A phenylalanine sits in a surface loop of the target, bis(5'-nucleosyl)-tetraphosphatase [asymmetrical], offering its aromatic ring to a 76-residue minibinder. Every structure and binding outcome described here is a computer prediction, not a measurement.

Target sequence: MPTKVSAIETSCGFILVNFDSILLLQYPQGHWSFPKGHVEEGDSDHHSTASRELSEETGITMVSVDESWSERTEYTFTRKGKQIPKQVYWYLAETDQLDVTLSHEHTNYLWLRFEEAEEQITFEQEKNLLRSAWDHLRAKGRIV

Starting binder: MEKEKIVRIRASKENKKLASRFLKIVYEKRRAGEEAFESARAQVGPPDGYIYIIFTSKEALDLLREIFGDRIEIVQ

This is the structural model for those sequences.
Amino acid sequence: MPTKVSAIETSCGFILVNFDSILLLQYPQGHWSFPKGHVEEGDSDHHSTASRELSEETGITMVSVDESWSERTEYTFTRKGKQIPKQVYWYLAETDQLDVTLSHEHTNYLWLRFEEAEEQITFEQEKNLLRSAWDHLRAKGRIV
Amino acid sequence: MEKEKIVRIRASKENKKLASRFLKIVYEKRRAGEEAFESARAQVGPPDGYIYIIFTSKEALDLLREIFGDRIEIVQ
Repeated sequence: MPTKVSAIETSCGFILVNFDSILLLQYPQGHWSFPKGHVEEGDSDHHSTASRELSEETGITMVSVDESWSERTEYTFTRKGKQIPKQVYWYLAETDQLDVTLSHEHTNYLWLRFEEAEEQITFEQEKNLLRSAWDHLRAKGRIV
Repeated sequence: MEKEKIVRIRASKENKKLASRFLKIVYEKRRAGEEAFESARAQVGPPDGYIYIIFTSKEALDLLREIFGDRIEIVQ
């Protein structure tokens, strides 16, 4: 049974690689994270959400998804004094497109190798996410 | 004791495509076990409008010159 909309605020995103460089975006609040965005009515599944958001935020449209890796993260944040639970469904994809056209929501972007990306990511939970994706890429021989 | 060298290239659409070609070649060489390219990487997207490429070897510099020609500027 597919659930396109949940009671928990839900986003979908990509750990996106160009060979062995990873794309990070700087969000308006100043933190660095992977591209992601909210599920919207009309998205056919979470992969579609991630692809639409990537295109909207970066202009990147040509990706090859690694269907053997996915992860879910969750956290709470505060909005107007309320604690709001949020979840993100994460997928792994590759692109040949290095050129980024940022939406107005983002201040900057970087393509970085693993060690630099790990240092640049603001939140420890997302550093762990990167490590999981990288271990997967190593296990399948994609990264040495 | 290898010191990192840095070059920069204007972050134009054309130069980003060339950088992607450089990164592809470097990636393939690393997978083939070529240590000369182990540290080679690019930082694309700094706010100053440049791509920065960091490397340690003459082989990486030779490849950079082959791909980018006169477009590279030595930083350190």

That ring is the target's Phe19, and Lys24 and Tyr27 of the binder's first helix rest against it. Along the same helix, Lys16 and Arg30 form salt bridges with target Asp99 and Asp20, while Arg31 reaches the target's C-terminal tail. On the binder's second strand, Arg41 and Gln43 engage target Glu116, and Val44 pairs its backbone with target Trp111. Each variant is built from the incumbent, the best design so far, and compared with it.

The first variant combines K16L, R41H and P47Q, which relative to the starting design seem to favor complex formation in the model. In the binder's first helix, Leu16 gives up the salt bridge to target Asp99 but still lies against it, and binder Lys13 takes over the charge pairing. On the strand, binder His41 replaces a salt bridge to target Glu116 with a hydrogen bond, while loop residue Gln47 just grazes target Asn108. Both acidic residues thus keep polar partners. No single change can take the credit, and all three carry forward.

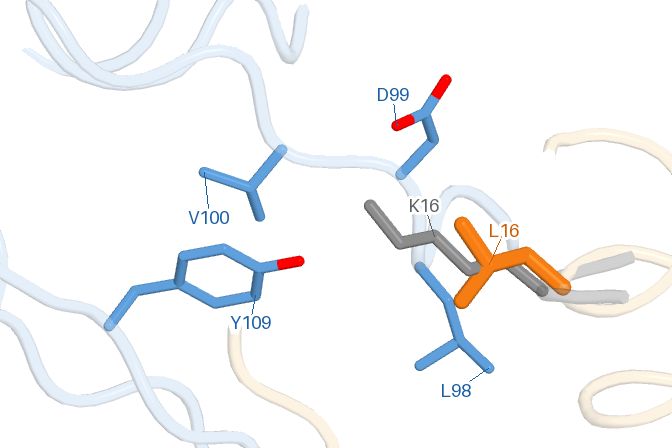
K16L is shown with the old side chain in gray, the new one in orange, and target Leu98, Asp99, Val100 and Tyr109 in blue. In every panel, a dashed line is a polar contact in that particular model; some don't hold up in repeat predictions, and the text doesn't count them.

Between the incumbent and a variant carrying L16F and H41R, the better predicted binder is the incumbent, by a wide margin. The variant has no reliable placement on the target, so the fate of the old contacts with target Asp99, Arg113 and Glu116 is unknown. A phenyl ring may be too bulky at binder position 16, but that is conjecture. Neither change is kept.

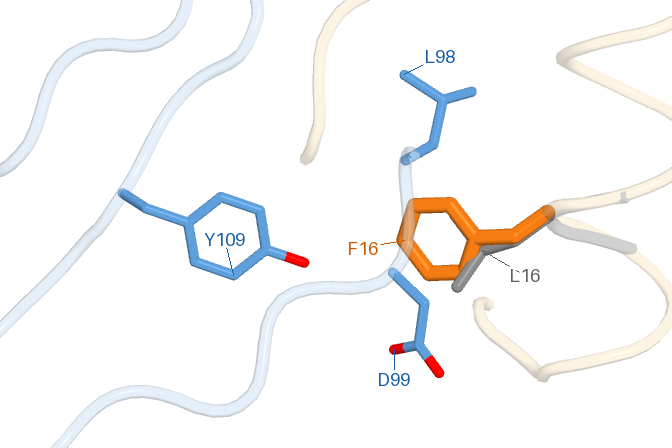
L16F, laid onto the earlier design's pose, is shown with target Leu98, Asp99 and Tyr109.

The thing to know about A42I with L64I is that the pair is predicted to strengthen the interaction. On the binder's strand, Ala42 only brushes target Ser21 and Trp111, whereas isoleucine extends that light contact to Leu98, Leu112 and Arg113. Binder Leu16 and Leu23 now meet target Leu98, and binder Ser20 hydrogen-bonds to target Asn18. Position 64, in the binder's second helix, makes no lasting target contact either way. Altered packing within the binder may help seat the first helix. Both changes join the incumbent.

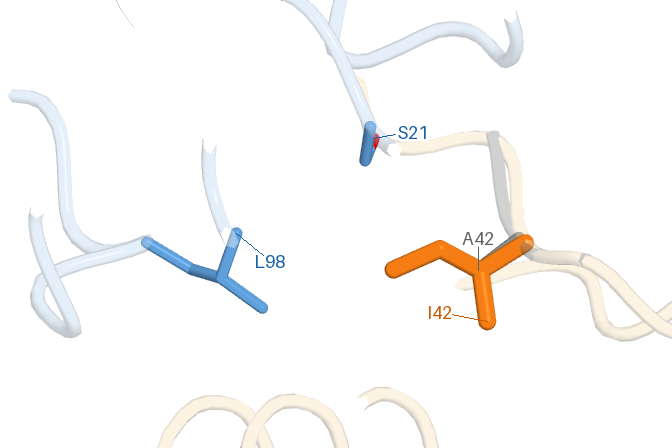
A42I is shown beside target Ser21 and Leu98.

The R31G variant's computed affinity falls sharply. Binder Arg31 hydrogen-bonds to the backbone of target Gly141 and leans on Val144. Glycine does neither, and binder Gln43 also loses its packing against target Glu116. Because glycine favors a flexible backbone, a less stable first helix may matter as much as the missing contacts. The incumbent stands.

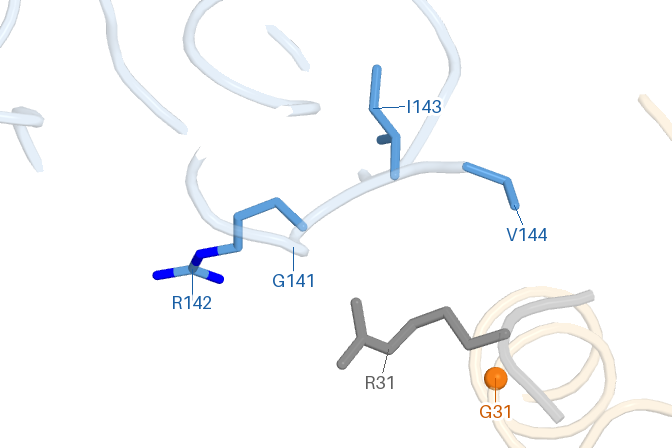
R31G is shown with target Gly141, Arg142, Ile143 and Val144.

If I42A and V44L are made, the binder is expected to bind much worse. Binder Ala42 retains only a glancing contact with target Trp111. Binder Leu44 keeps the backbone pairing and packing with that tryptophan but loses valine's contact with target Tyr109. The whole binder shifts, and its Leu16 and Ser20 lose contacts too. Both changes remove beta-branched side chains, which generally suit strands, so the strand may support the interface less well. Both are dropped.

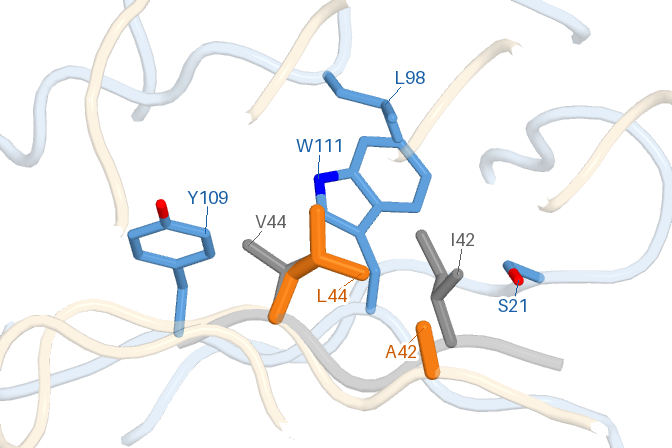
V44L and I42A are shown with target Ser21, Leu98, Tyr109 and Trp111.

Relative to the incumbent, R31K with P46G appears to favor the modelled complex. Binder Lys31 loses arginine's hydrogen bond to target Gly141 and only skims Val144, but binder Tyr27 picks up both contacts. In the loop after the binder's strand, Gly46 trades proline's packing on target Tyr109 for backbone hydrogen bonds to Asn108 and Tyr109. Glycine has the amide hydrogen and flexibility that proline lacks, a plausible source of the gain, though the changes are not separated. Both are adopted, despite losses that include binder His41's hydrogen bond to target Glu116.

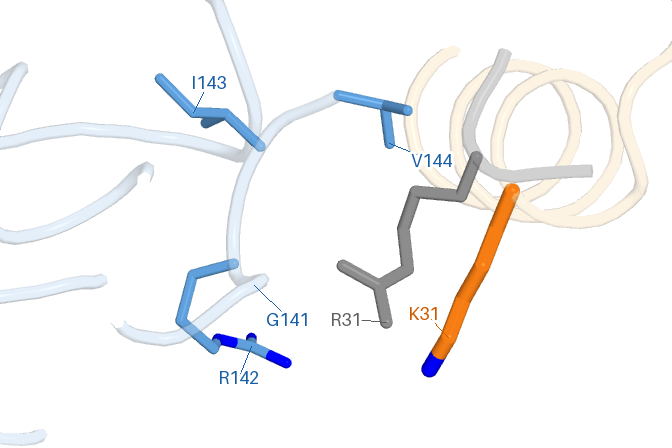
R31K is shown with target Gly141, Arg142, Ile143 and Val144.

Of the incumbent and the H41R, Q47N variant, the incumbent is predicted to be far the better binder, and it stays. Binder Arg41 exchanges histidine's hydrogen bond to target Arg113 for a salt bridge with Glu116, and binder Asn47 adds hydrogen bonds to target Asn108. These look attractive, although binder Leu23 leaves target Asn18 and Phe19. The contacts do not readily explain so large a drop.

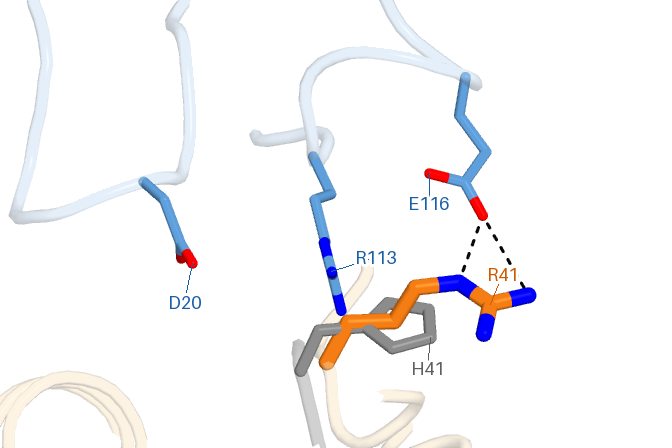
H41R is shown with target Asp20, Arg113 and Glu116.

The point about L16G, S20G and L23N is that together they greatly weaken the predicted interaction. All three lie along the binder's first helix. The glycines keep only faint contacts where leucine and serine had packed around target Leu98, and serine's hydrogen bonds to target Asn18 and Asp96 vanish. Binder Asn23 finds hydrogen bonds to target Asn18 and Ser21 but no longer covers Phe19. New polar contacts probably cannot repay the lost packing and a floppier helix. None is retained.

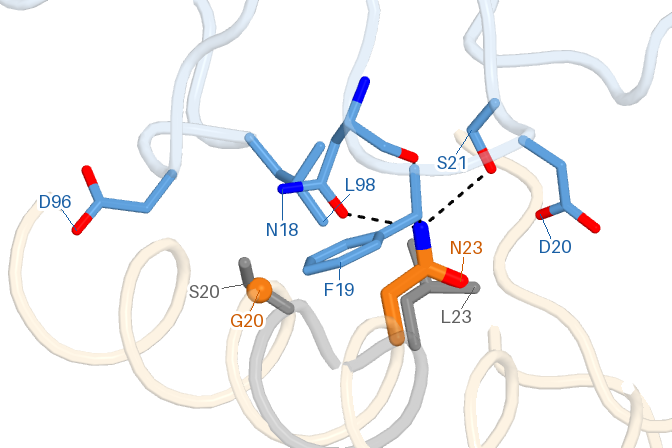
L23N and S20G are shown with target Asn18, Phe19, Ser21, Asp96 and Leu98.

With G46F alone, predicted affinity decreases steeply. The ring settles against target Leu102 and Tyr109, but the binder loop loses its backbone hydrogen bonds to target Asn108 and Tyr109, and several first-helix contacts go too. This suggests that backbone geometry matters more here than added hydrophobic surface. Glycine stays.

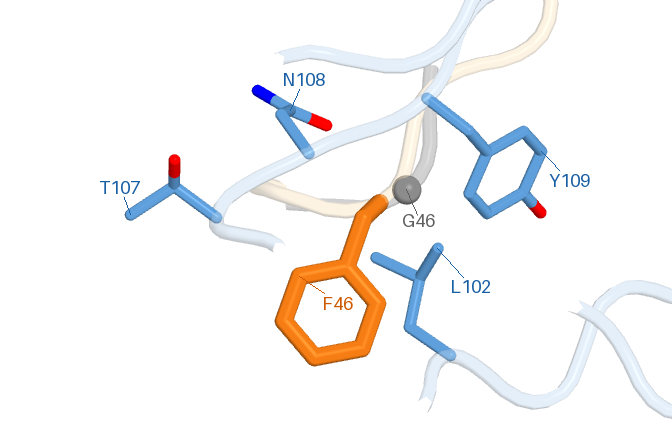
G46F is shown with target Leu102, Thr107, Asn108 and Tyr109.

If R30H is made, the binder is predicted to bind worse. Histidine at this first-helix position still touches target Val144, but the salt bridge to target Asp20 is gone. Being shorter and mostly uncharged at neutral pH, it is likely a poorer partner for that carboxylate. The incumbent keeps arginine.

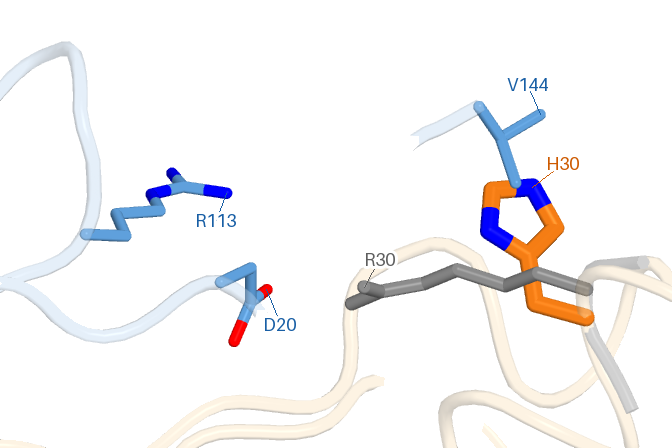
R30H is shown with target Asp20, Arg113 and Val144.

Compared with the incumbent, L16E with K24Y seems to strongly disfavor complex formation in the model. Beforehand, binder Leu16 lies against target Leu98 and Asp99, and binder Lys24 against target Phe19. The variant's position is too uncertain for new contacts to be read. Repulsion between the new glutamate and target Asp99 is a reasonable guess, though the tyrosine could also contribute. Both changes are set aside.

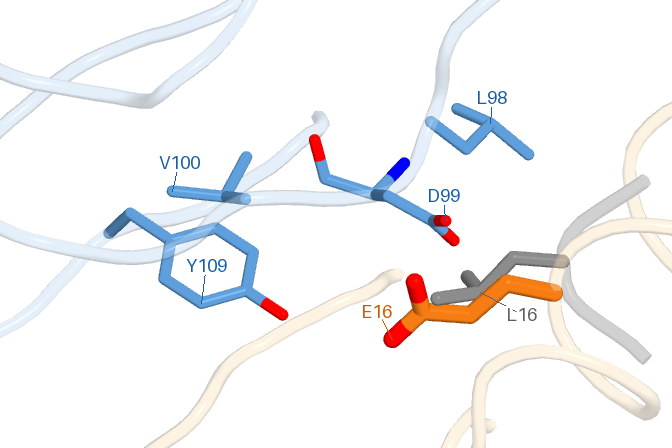
L16E is shown with target Leu98, Asp99, Val100 and Tyr109.

Set the Y27R, K31A variant beside the incumbent, and the better predicted binder is the incumbent by a long way. Binder Tyr27 spans target Phe19, Arg142 and Val144 while hydrogen-bonding to the Gly141 backbone. Arginine keeps only the Phe19 contact, and binder Ala31 loses lysine's light touch on target Val144. Binder Ser20 sheds contacts as well. Releasing the target's tail may loosen the whole helix, and the incumbent is unchanged.

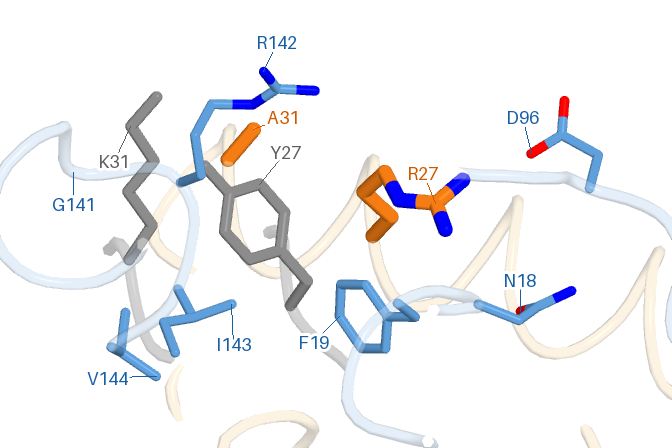
Y27R and K31A are shown with target Phe19 and the stretch from Gly141 to Val144.

What to know about L23I, K24R and K31Y is that they jointly weaken the computed interaction. Binder Ile23 and Arg24 both stay on target Phe19, with the isoleucine exchanging target Asn18 for Leu98. Binder Tyr31 does more than lysine did, bonding to target Gly141 and covering Ile143 and Val144. Yet binder Leu16 leaves target Leu98, and binder Ser20 loses its hydrogen bonds. Gains at one end of the helix may come at the other end's expense. None carries forward.

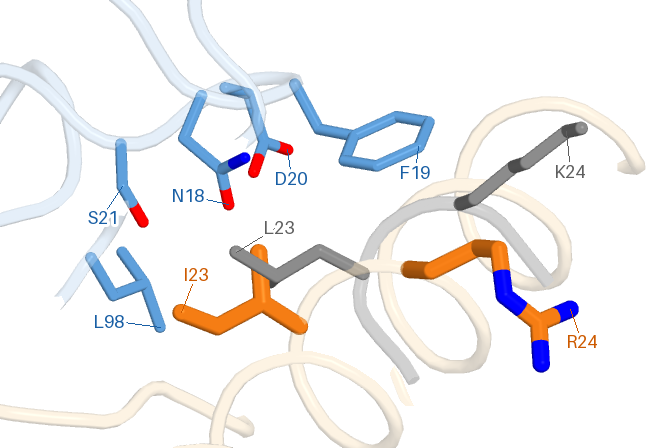
L23I and K24R are shown with target Asn18, Phe19, Asp20, Ser21 and Leu98.

For the A19R, R30Q variant, modelled affinity drops substantially, and no dependable bound arrangement emerges. In the incumbent's first helix, Ala19 sits just within reach of target Leu98, where arginine might be crowded. Glutamine, being neutral, cannot reproduce binder Arg30's salt bridge to target Asp20. Either change could be responsible, and both are discarded.

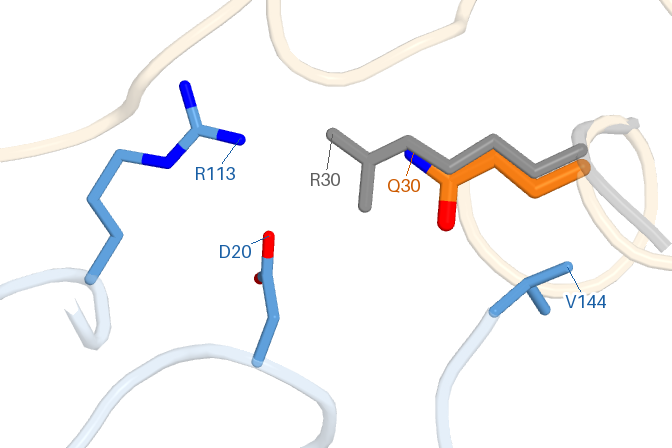
R30Q, laid onto the earlier design's pose, is shown with target Asp20, Arg113 and Val144.

Make L16Q and Q47D, and the binder is expected to bind far worse. Binder Gln16 keeps contact with target Asp99 but loses Leu98, while the shorter Asp47 in the binder's loop scarcely reaches target Asn108, where glutamine had packed. Binder Ser20 also loses its hydrogen bond to target Asn18. A polar amide is probably a poor neighbor for the target's leucine, though the two effects cannot be separated. The incumbent remains.

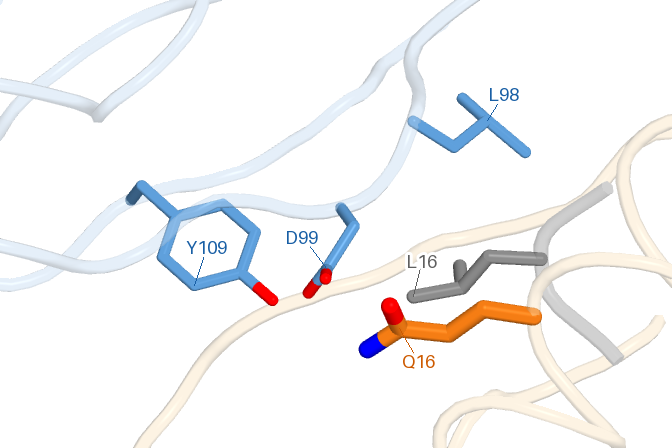
L16Q is shown with target Leu98, Asp99 and Tyr109.

Relative to the incumbent, G45M is predicted to favor complex formation. Gly45, on the binder's second strand, makes only marginal contact with target Asn108, Tyr109 and Leu110. Methionine lays a flexible, nonpolar side chain against Leu110, and binder His41 regains its hydrogen bond to target Glu116. Covering that leucine is the likely benefit, and the change is kept.

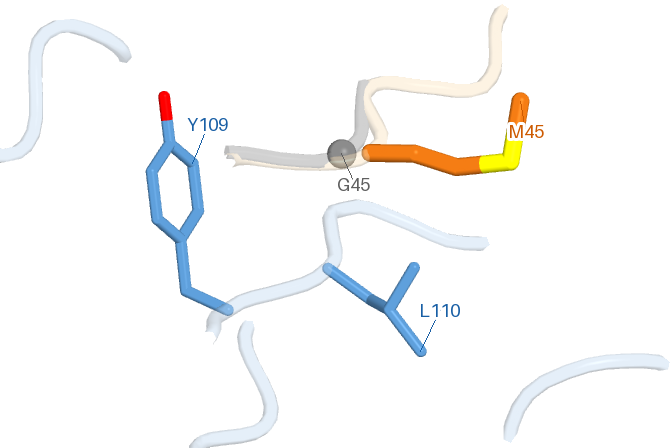
G45M is shown with target Tyr109 and Leu110.

This variant is the best overall, with a confidently modelled interface and much better predicted binding than the start. It carries K16L, R31K, R41H, A42I, G45M, P46G, P47Q and L64I.

Final binder: MEKEKIVRIRASKENLKLASRFLKIVYEKRKAGEEAFESAHIQVMGQDGYIYIIFTSKEALDLIREIFGDRIEIVQ

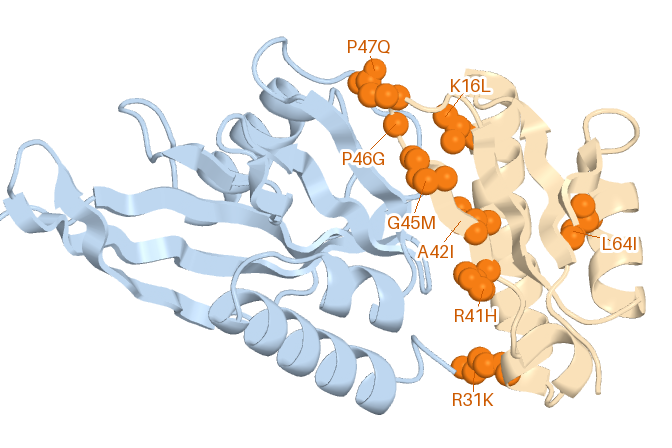
The final complex is shown with the target in pale blue, the binder in pale orange, and side chains that differ from the start as orange spheres.

The predictions favor a binder that holds this target with both a helix and a strand. On the helix, they favor an aliphatic Leu16 beside target Leu98, a small polar Ser20 bonding to target Asn18 and Asp96, and Leu23 and Lys24 against target Phe19. The binder's aromatic Tyr27 links that ring to the target's tail, its positive Arg30 pairs with target Asp20, and its long Lys31 reaches target Val144.

On the strand, the favored set is His41 and Gln43 as hydrogen-bond partners for target Glu116, beta-branched Ile42 and Val44 near target Trp111, and nonpolar Met45 on target Leu110. In the binder's following loop, Gly46 permits backbone pairing with target Tyr109, and Gln47 meets target Thr107 and Asn108.

Only binder positions 30, 31, 45 and 46 are tested singly, so the other preferences are more tentative. The predictions argue against glycine in the contact helix, a polar or aromatic replacement for binder Leu16, loss of the positive charge at 30, and a bulky ring at 46. They also disfavor variants that add local contacts while loosening the helix from target Asn18, Phe19 and Leu98.